# Side-chain swaps in a minibinder against a DUF1911 domain-containing protein

The target is a DUF1911 domain-containing protein from *Citrobacter rodentium*.

Target sequence: MSENFQVRDSRRDKAYFDKWIEFQQKAILEDKNDIDSIPIQHRILAQLSSIHDYILSVCIMKYGRGDPVSSFSDELKELAQIRKLFNEKFNSLTELSDQTKKMYSKLTLYLYYDFFCWLGFLYCSGGKKSDFLEVLDLFGHKGEDALLDHVAVLLGDTNRSIASNNTLVYGKKYKPLLDVILASENDRPALMKKFVEGWYRSMKPAAWHGNDKGGEGAYFGYWCFEAALVVNLLNIDDSSFKDNVYYPKDMIIKR

Starting binder sequence: FDPDVFDGVRDKLMEDYGKIQAQHKNGEIDDEEKNEKVGKAQKKFHRNAIIEQYKEDQRNKKKQ

This is the structural model for those sequences.
């Protein structure tokens, strides 16, 4: 831990983040070690899904604590390994109910948000084209959503077919962000400002919404990682919205 | 971590998923709303599992 880091997230103190980061790191280790001992196949998937959540929550809490994103490389590598194992189990396990298969096959709002969070952290931690392509392959859902397809192409997946711009799984929330990508360079800062300003309200259906008022441990941070990734990919001038409380400004790579 | 804690929180997830499926089949919610609710239930499961495990760990430490 660098002594120069100040807590970025004013909704909690360093002690809160230290405690929950440490406990989640313990959970990740223990749950990984137990996975081969689980006798019930849907529990295997549930536990792998939980490890994914804990790894990203650790990264988000580290960001809120003030850690440099460049220090998240081990967590992101571990996340790729967990997603690879999840996909292998999902495809090879023979006793999964249809209900379980359907539940884990959907591009949920939780996964949609994780797409930007994961790739945003990877971008800021020095990820290369091959790293992005690996994550995009592990994530899947190619062709299901125009915004995710456009972002994937900007990350270097240049052979990807992009879904029609009217194909958005969460159009009410994310059409404005697709509009940023489709706009001229000169229009992008104003459109991104509008997206960031409306972001928290638009995410009311997210499970984490309002969790700063929930029980201890519920809150991990409110960050518009979507904006950070797209600002980086398109070199958008963020001066008009960089002080917005939801904008993770320290994830922007200066050129 | 404690399998009984994990199973209790996971049973709630599966109950919620069943209700969401029924709402969608009955036309009460569309595809986007279904996806939102499923994701919400999954995220709640993960958060509740870690929180309940922390509470159990703290109770066991106090009993030491």
């Amino acid at each position: 831990m660098s002594e120069n880091f100040q807590v970025r997230d004013s909704r909690r103190d360093k002690a809160y983040f230290d405690k929950w980061i440490e406990f989640q790191q313990k959970a990740i280790l223990e749950d990984k070690n137990d996975i081969d001992s689980i006798p019930i196949q849907h529990r295997i998937l549930a536990q792998l899904s939980s490890i994914h959540d804990y790894i990203l929550s650790v990264c988000i809490m580290k960001y809120g604590r003030g850690d440099p994103v460049s220090s998240f490389s081990d967590e992101l590598k571990e996340l790729a390994q967990i997603r690879k194992l999840f996909n292998e189990k999902f495809n090879s396990l023979t006793e999964l109910s249809d209900q379980t298969k359907k539940m884990y096959s959907k591009l949920t709002l939780y996964l949609y948000y994780d797409f930007f969070c994961w790739l945003g952290f990877l971008y800021c931690s020095g990820g290369k084209k091959s790293d992005f392509l690996e994550v995009l392959d592990l994530f899947g859902h190619k062709g299901e959503d125009a915004l995710l397809d456009h972002v994937a192409v900007l990350l270097g997946d240049t052979n990807r077919s992009i879904a029609s711009n009217n194909t958005l799984v969460y159009g009410k929330k994310y059409k404005p962000l697709l509009d940023v990508i489709l706009a001229s360079e000169n229009d992008r800062p104003a459109l991104m400002k509008k997206f960031v300003e409306g972001w928290y309200r638009s995410m009311k259906p997210a499970a984490w919404h309002g969790n700063d008022k929930g029980g201890e441990g519920a809150y991990f941070g409110y960050w518009c990682f979507e904006a950070a990734l797209v600002v980086n990919l398109l070199n958008i001038d963020d001066s008009s919205f960089k002080d917005n409380v939801y904008y993770p400004k320290d994830m922007i790579i200066k050129r | 971590f404690d399998p009984d804690v994990f199973d209790g929180v996971r049973d709630k997830l599966m109950e919620d998923y069943g209700k969401i499926q029924a709402q969608h089949k009955n036309g009460e919610i569309d595809d986007e709303e279904k996806n939102e609710k499923v994701g919400k239930a999954q995220k709640k499961f993960h958060r509740n599992a870690i929180i309940e495990q922390y509470k159990e760990d703290q109770r066991n430490k106090k009993k030491q």

Every structure and every effect on binding described here is a computed prediction, not a measurement.

## Round 1: K34L

Is K34L harmful or helpful to the complex with the target?

Helpful, by prediction, and the variant becomes the baseline. In the binder's second helix, Lys34 sits near the target's Lys106, putting like charges together. Leucine instead rests against that lysine, probably trading repulsion for a nonpolar contact.

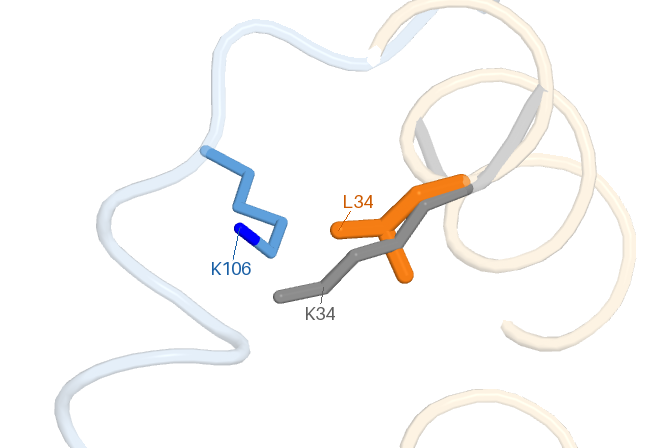
K34L beside target Lys106, with the old side chain gray, the new one orange and the target residue blue. In every panel, a dashed line is a polar contact in that particular model; the text goes by what most predictions agree on, which may be fewer bonds.

## Round 2: H24Y

Does the H24Y variant bind better or worse than the baseline?

Worse; predicted binding drops, so histidine stays. Neither residue makes a lasting target contact from this spot in the binder's first helix, and the contacts do not explain the decline.

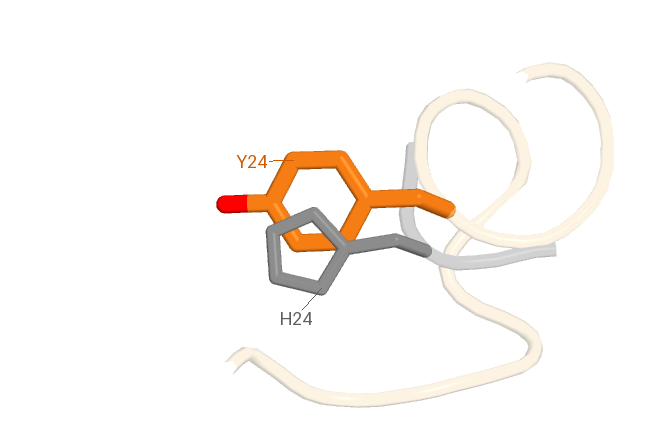
H24Y, with no target residue near enough to draw.

## Round 3: F1I

Could F1I weaken the interaction with the target?

Unlikely; it is predicted to strengthen it, and the swap is kept. At the binder's N-terminus, phenylalanine lies against target Phe23, Lys26, Ala27 and Glu30. Isoleucine instead meets target Tyr54, and its backbone hydrogen bond moves from target Glu30 to Asp31. The smaller side chain may let the terminus settle more comfortably.

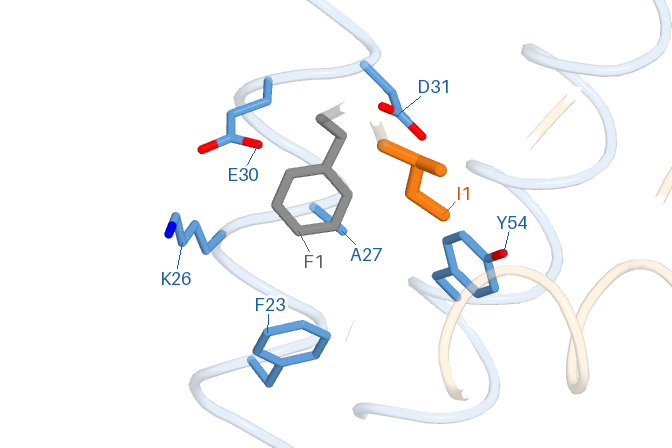
F1I with target Phe23, Lys26, Ala27, Glu30, Asp31 and Tyr54.

## Round 4: I51H

Would I51H give a better binder than the baseline?

No, a worse one is predicted, so isoleucine stays. In the second helix, binder Ile51 lies against Gly217 and Ala218 of a target loop, whereas histidine touches neighboring Glu216. Those small loop residues may suit an aliphatic partner better than a polar ring.

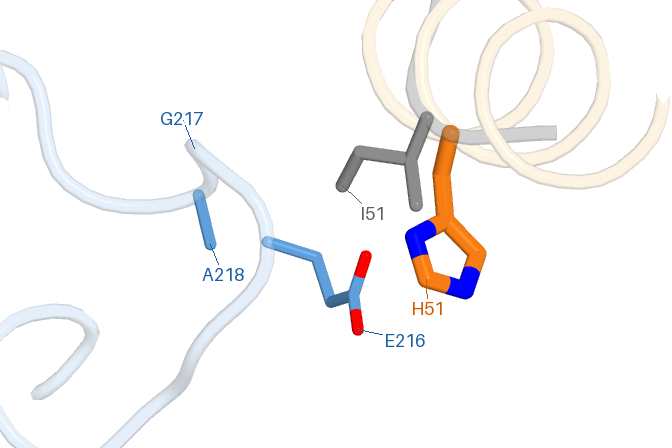
I51H with target Glu216, Gly217 and Ala218.

## Round 5: F6V

Where does the F6V variant land relative to the baseline?

Far below it in predicted binding, and it is dropped. From the binder's first helix, Phe6 reaches target Ala46 and Gln47, while valine finds no stable partner. The same helix also loses contacts with target His42, Arg43 and Met103, suggesting that the large ring helps seat the whole helix.

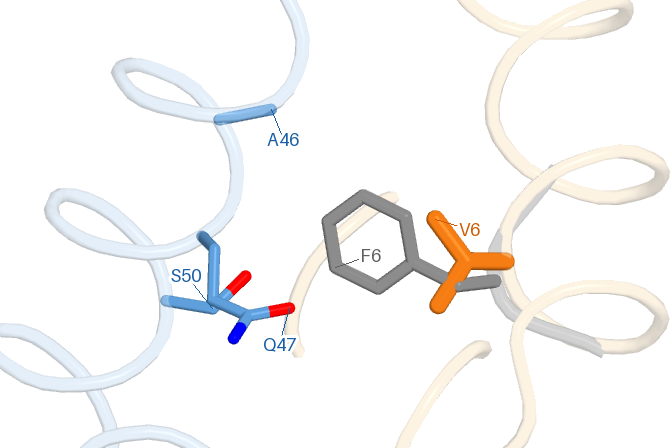
F6V with target Ala46, Gln47 and Ser50.

## Round 6: I51F

Does I51F help or harm the complex?

It is predicted to do great harm, so the baseline stands. Phenylalanine keeps isoleucine's contacts with target Gly217 and Ala218 and adds Trp20, but binder Arg47 loses its hydrogen bond to the Gly217 backbone. Taken with the histidine result, this suggests that rings fit poorly here, polar or not.

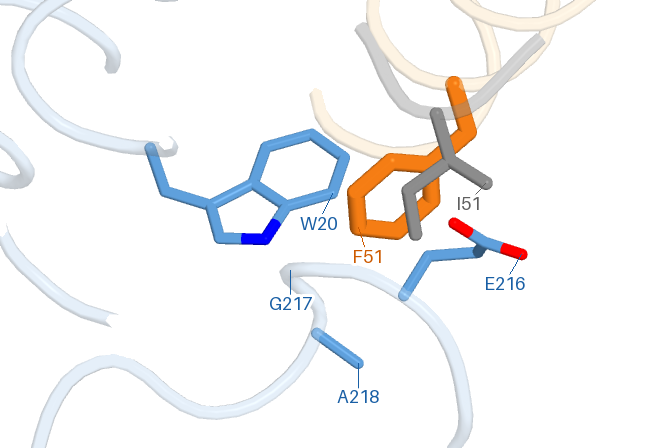
I51F with target Trp20, Glu216, Gly217 and Ala218.

## Round 7: D57F

Is binding better or worse with D57F?

Much worse, by prediction, and aspartate stays. Late in the second helix, binder Asp57 touches target Phe23. Phenylalanine keeps that contact and adds target Glu22 and Lys26, while distant contacts with target Lys106 disappear. A nonpolar ring may be a poor match for these charged neighbors, especially Lys26, which an acid can complement.

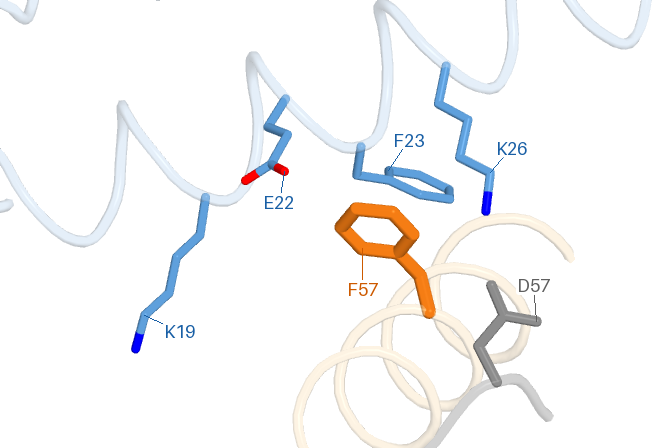
D57F with target Lys19, Glu22, Phe23 and Lys26.

## Round 8: I1Y

Could I1Y weaken the interaction?

Yes, it is expected to, so isoleucine remains. Tyrosine keeps the backbone hydrogen bond to target Asp31, but lies against target Asp34 and Gln47 in place of Tyr54. Both aromatics tried at this position trail isoleucine, which suggests a preference for a compact aliphatic side chain.

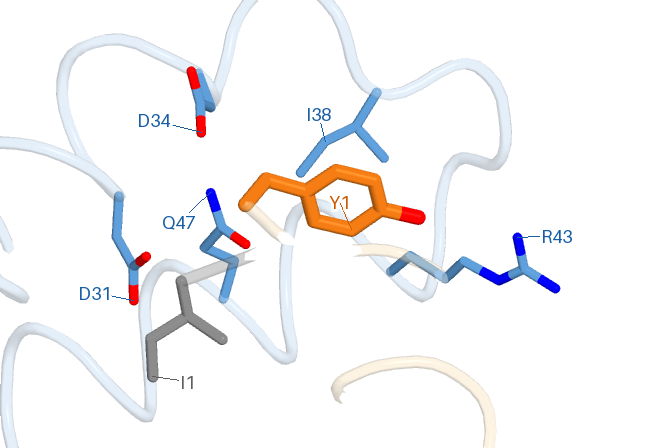
I1Y, with the old binder laid onto the new pose, near target Asp31, Asp34, Ile38, Arg43 and Gln47.

## Round 9: K43W

Would ordering K43W get you a better binder?

No, a roughly equivalent one is predicted, and lysine stays. Midway along the second helix, binder Lys43 forms a salt bridge with target Asp53 and touches Tyr110, Ala207 and Phe220. Tryptophan gives up Asp53, keeps the others and adds target Trp208 and Asn211. The broader contact may offset the lost charge pair.

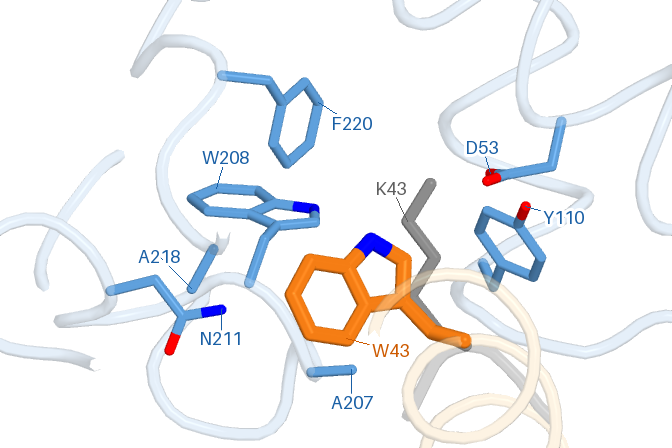
K43W with target Asp53, Tyr110, Ala207, Trp208, Asn211 and Phe220.

## Round 10: Y54I

How does Y54I place against the baseline?

Far below it in the prediction, so tyrosine is retained. In the second helix, binder Tyr54 hydrogen-bonds to target Lys19 and nestles against it, Trp20 and Phe23. The isoleucine variant cannot be placed reliably, so its contacts are unknown. It plausibly lacks both the flat ring and the hydroxyl that suit this patch.

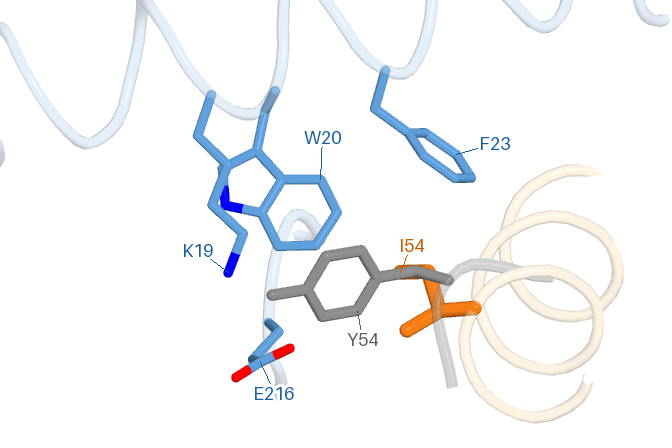
Y54I with target Lys19, Trp20, Phe23 and Glu216.

## Round 11: H46N

Is H46N harmful or helpful to the complex?

Harmful, as modelled, and the swap is discarded. From the second helix, binder His46 hydrogen-bonds to target Ser49 and Ser50. Asparagine still touches target Ser50 and Asp53 but bonds to neither serine. Polarity alone seems insufficient without histidine's reach and geometry.

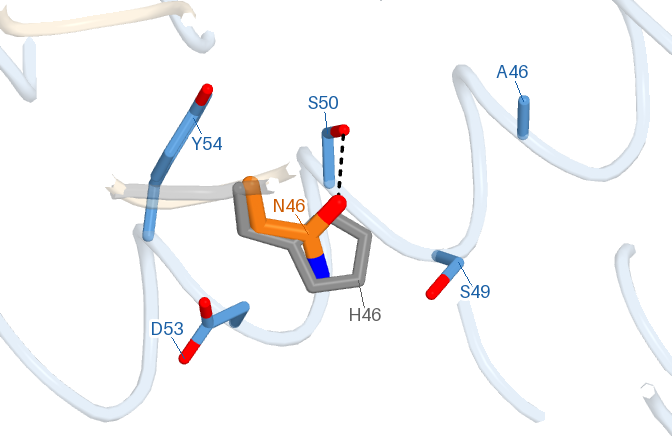
H46N with target Ala46, Ser49, Ser50, Asp53 and Tyr54.

## Round 12: V9L

Does the V9L variant bind better or worse than the baseline?

Better; predicted binding improves, and this becomes the baseline. Neither side chain steadily touches the target from this first-helix position. Elsewhere, binder Arg10 gains a hydrogen bond to target Thr100, binder Tyr17 meets target Lys106, and binder Asp30 pairs with target Lys172, while binder Ile1 and Asp7 lose contacts. The benefit is probably indirect, perhaps through a change in how the helix sits.

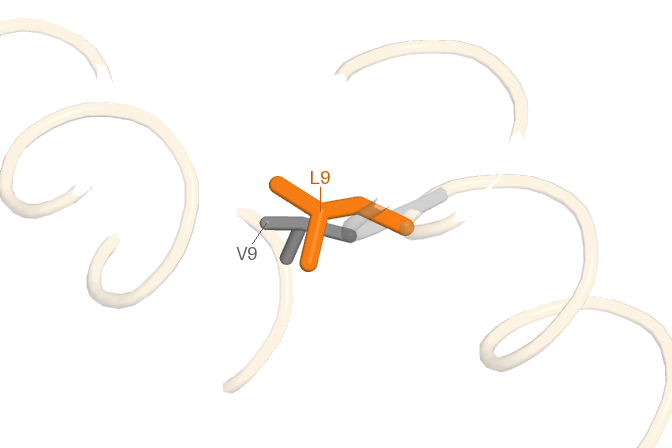
V9L, with no target residue close enough to show.

## Round 13: Q42S

Might Q42S weaken the interaction?

Yes, weakening is predicted, so glutamine stays. In the second helix, binder Gln42 touches target Met103 and Tyr110, and serine appears too short to reach either. Binder His46 also loses a hydrogen bond to target Tyr110.

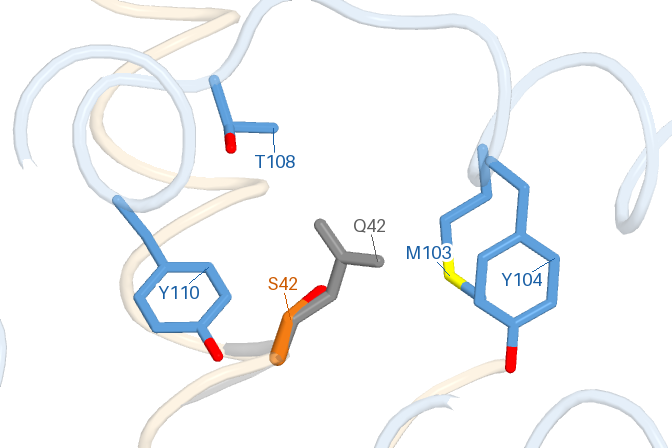
Q42S with target Met103, Tyr104, Thr108 and Tyr110.

## Round 14: R10F

Would R10F make a better binder than the baseline?

No, predicted binding is about the same, and arginine is kept. In the first helix, binder Arg10 leans on target His42 and hydrogen-bonds to Thr100. Phenylalanine keeps the His42 contact and exchanges the bond for nonpolar contact with target Ala46, apparently an even trade.

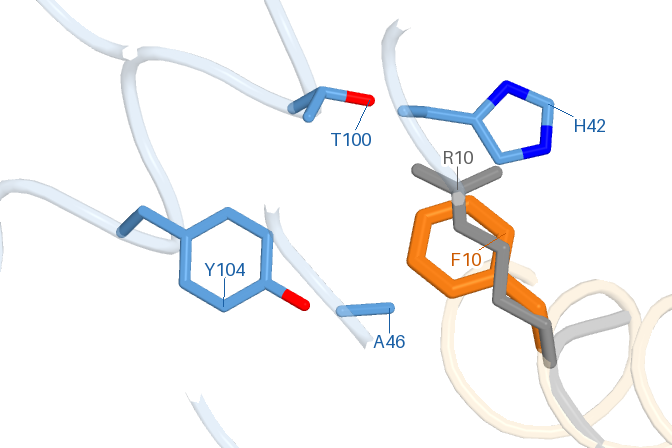
R10F with target His42, Ala46, Thr100 and Tyr104.

## Round 15: R10Y

Where does R10Y land relative to the baseline?

On par in predicted binding, so the baseline is unchanged. Tyrosine touches target His42 and Ala46 while preserving the hydrogen bond to Thr100. Since phenylalanine does about as well without that bond, it probably contributes little.

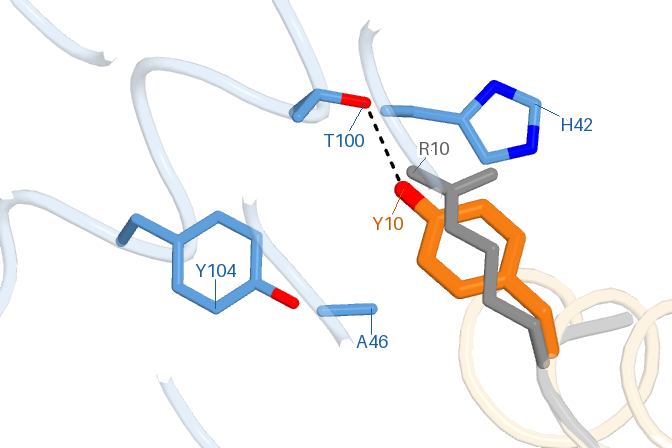
R10Y with target His42, Ala46, Thr100 and Tyr104.

## The final design

The best design overall carries F1I+V9L+K34L and is predicted to bind far better than the starting binder.

Final sequence: IDPDVFDGLRDKLMEDYGKIQAQHKNGEIDDEELNEKVGKAQKKFHRNAIIEQYKEDQRNKKKQ

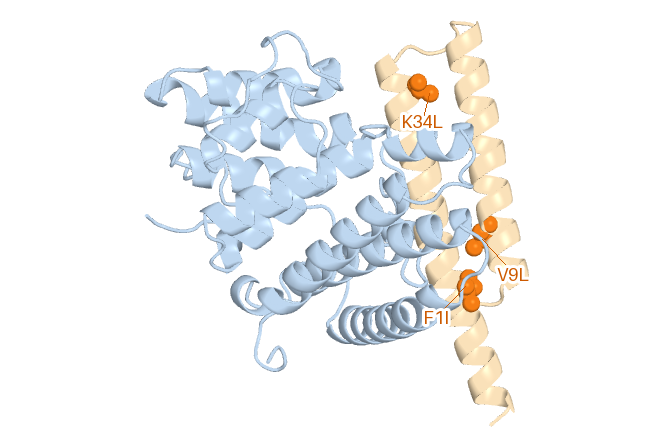
The final complex, with the target pale blue, the binder pale orange and the side chains changed by F1I+V9L+K34L as orange spheres.

## What this target wants from a binder

The predictions favor aromatic anchors on both binder helices: Phe6 against target Ala46, and Tyr54 against target Lys19, Trp20 and Phe23. They also favor polar side chains with enough reach, namely binder His46 for target Ser49 and Ser50, and binder Gln42 for target Met103 and Tyr110. Binder Asp57, which forms a salt bridge with target Lys26 in the final model, does far better than phenylalanine.

Aliphatic side chains are favored at binder positions 1, 9, 34 and 51, although of these only Leu34 steadily touches the target in the final model. Binder position 43 accepts lysine or tryptophan, and position 10 accepts arginine, phenylalanine or tyrosine.

The predictions argue against replacing the anchors with smaller branched residues, shortening binder residues 42 or 46, or placing a positive charge beside target Lys106. They also disfavor tyrosine at binder position 24 and rings at positions 1, 51 and 57, even where a ring touches more of the target.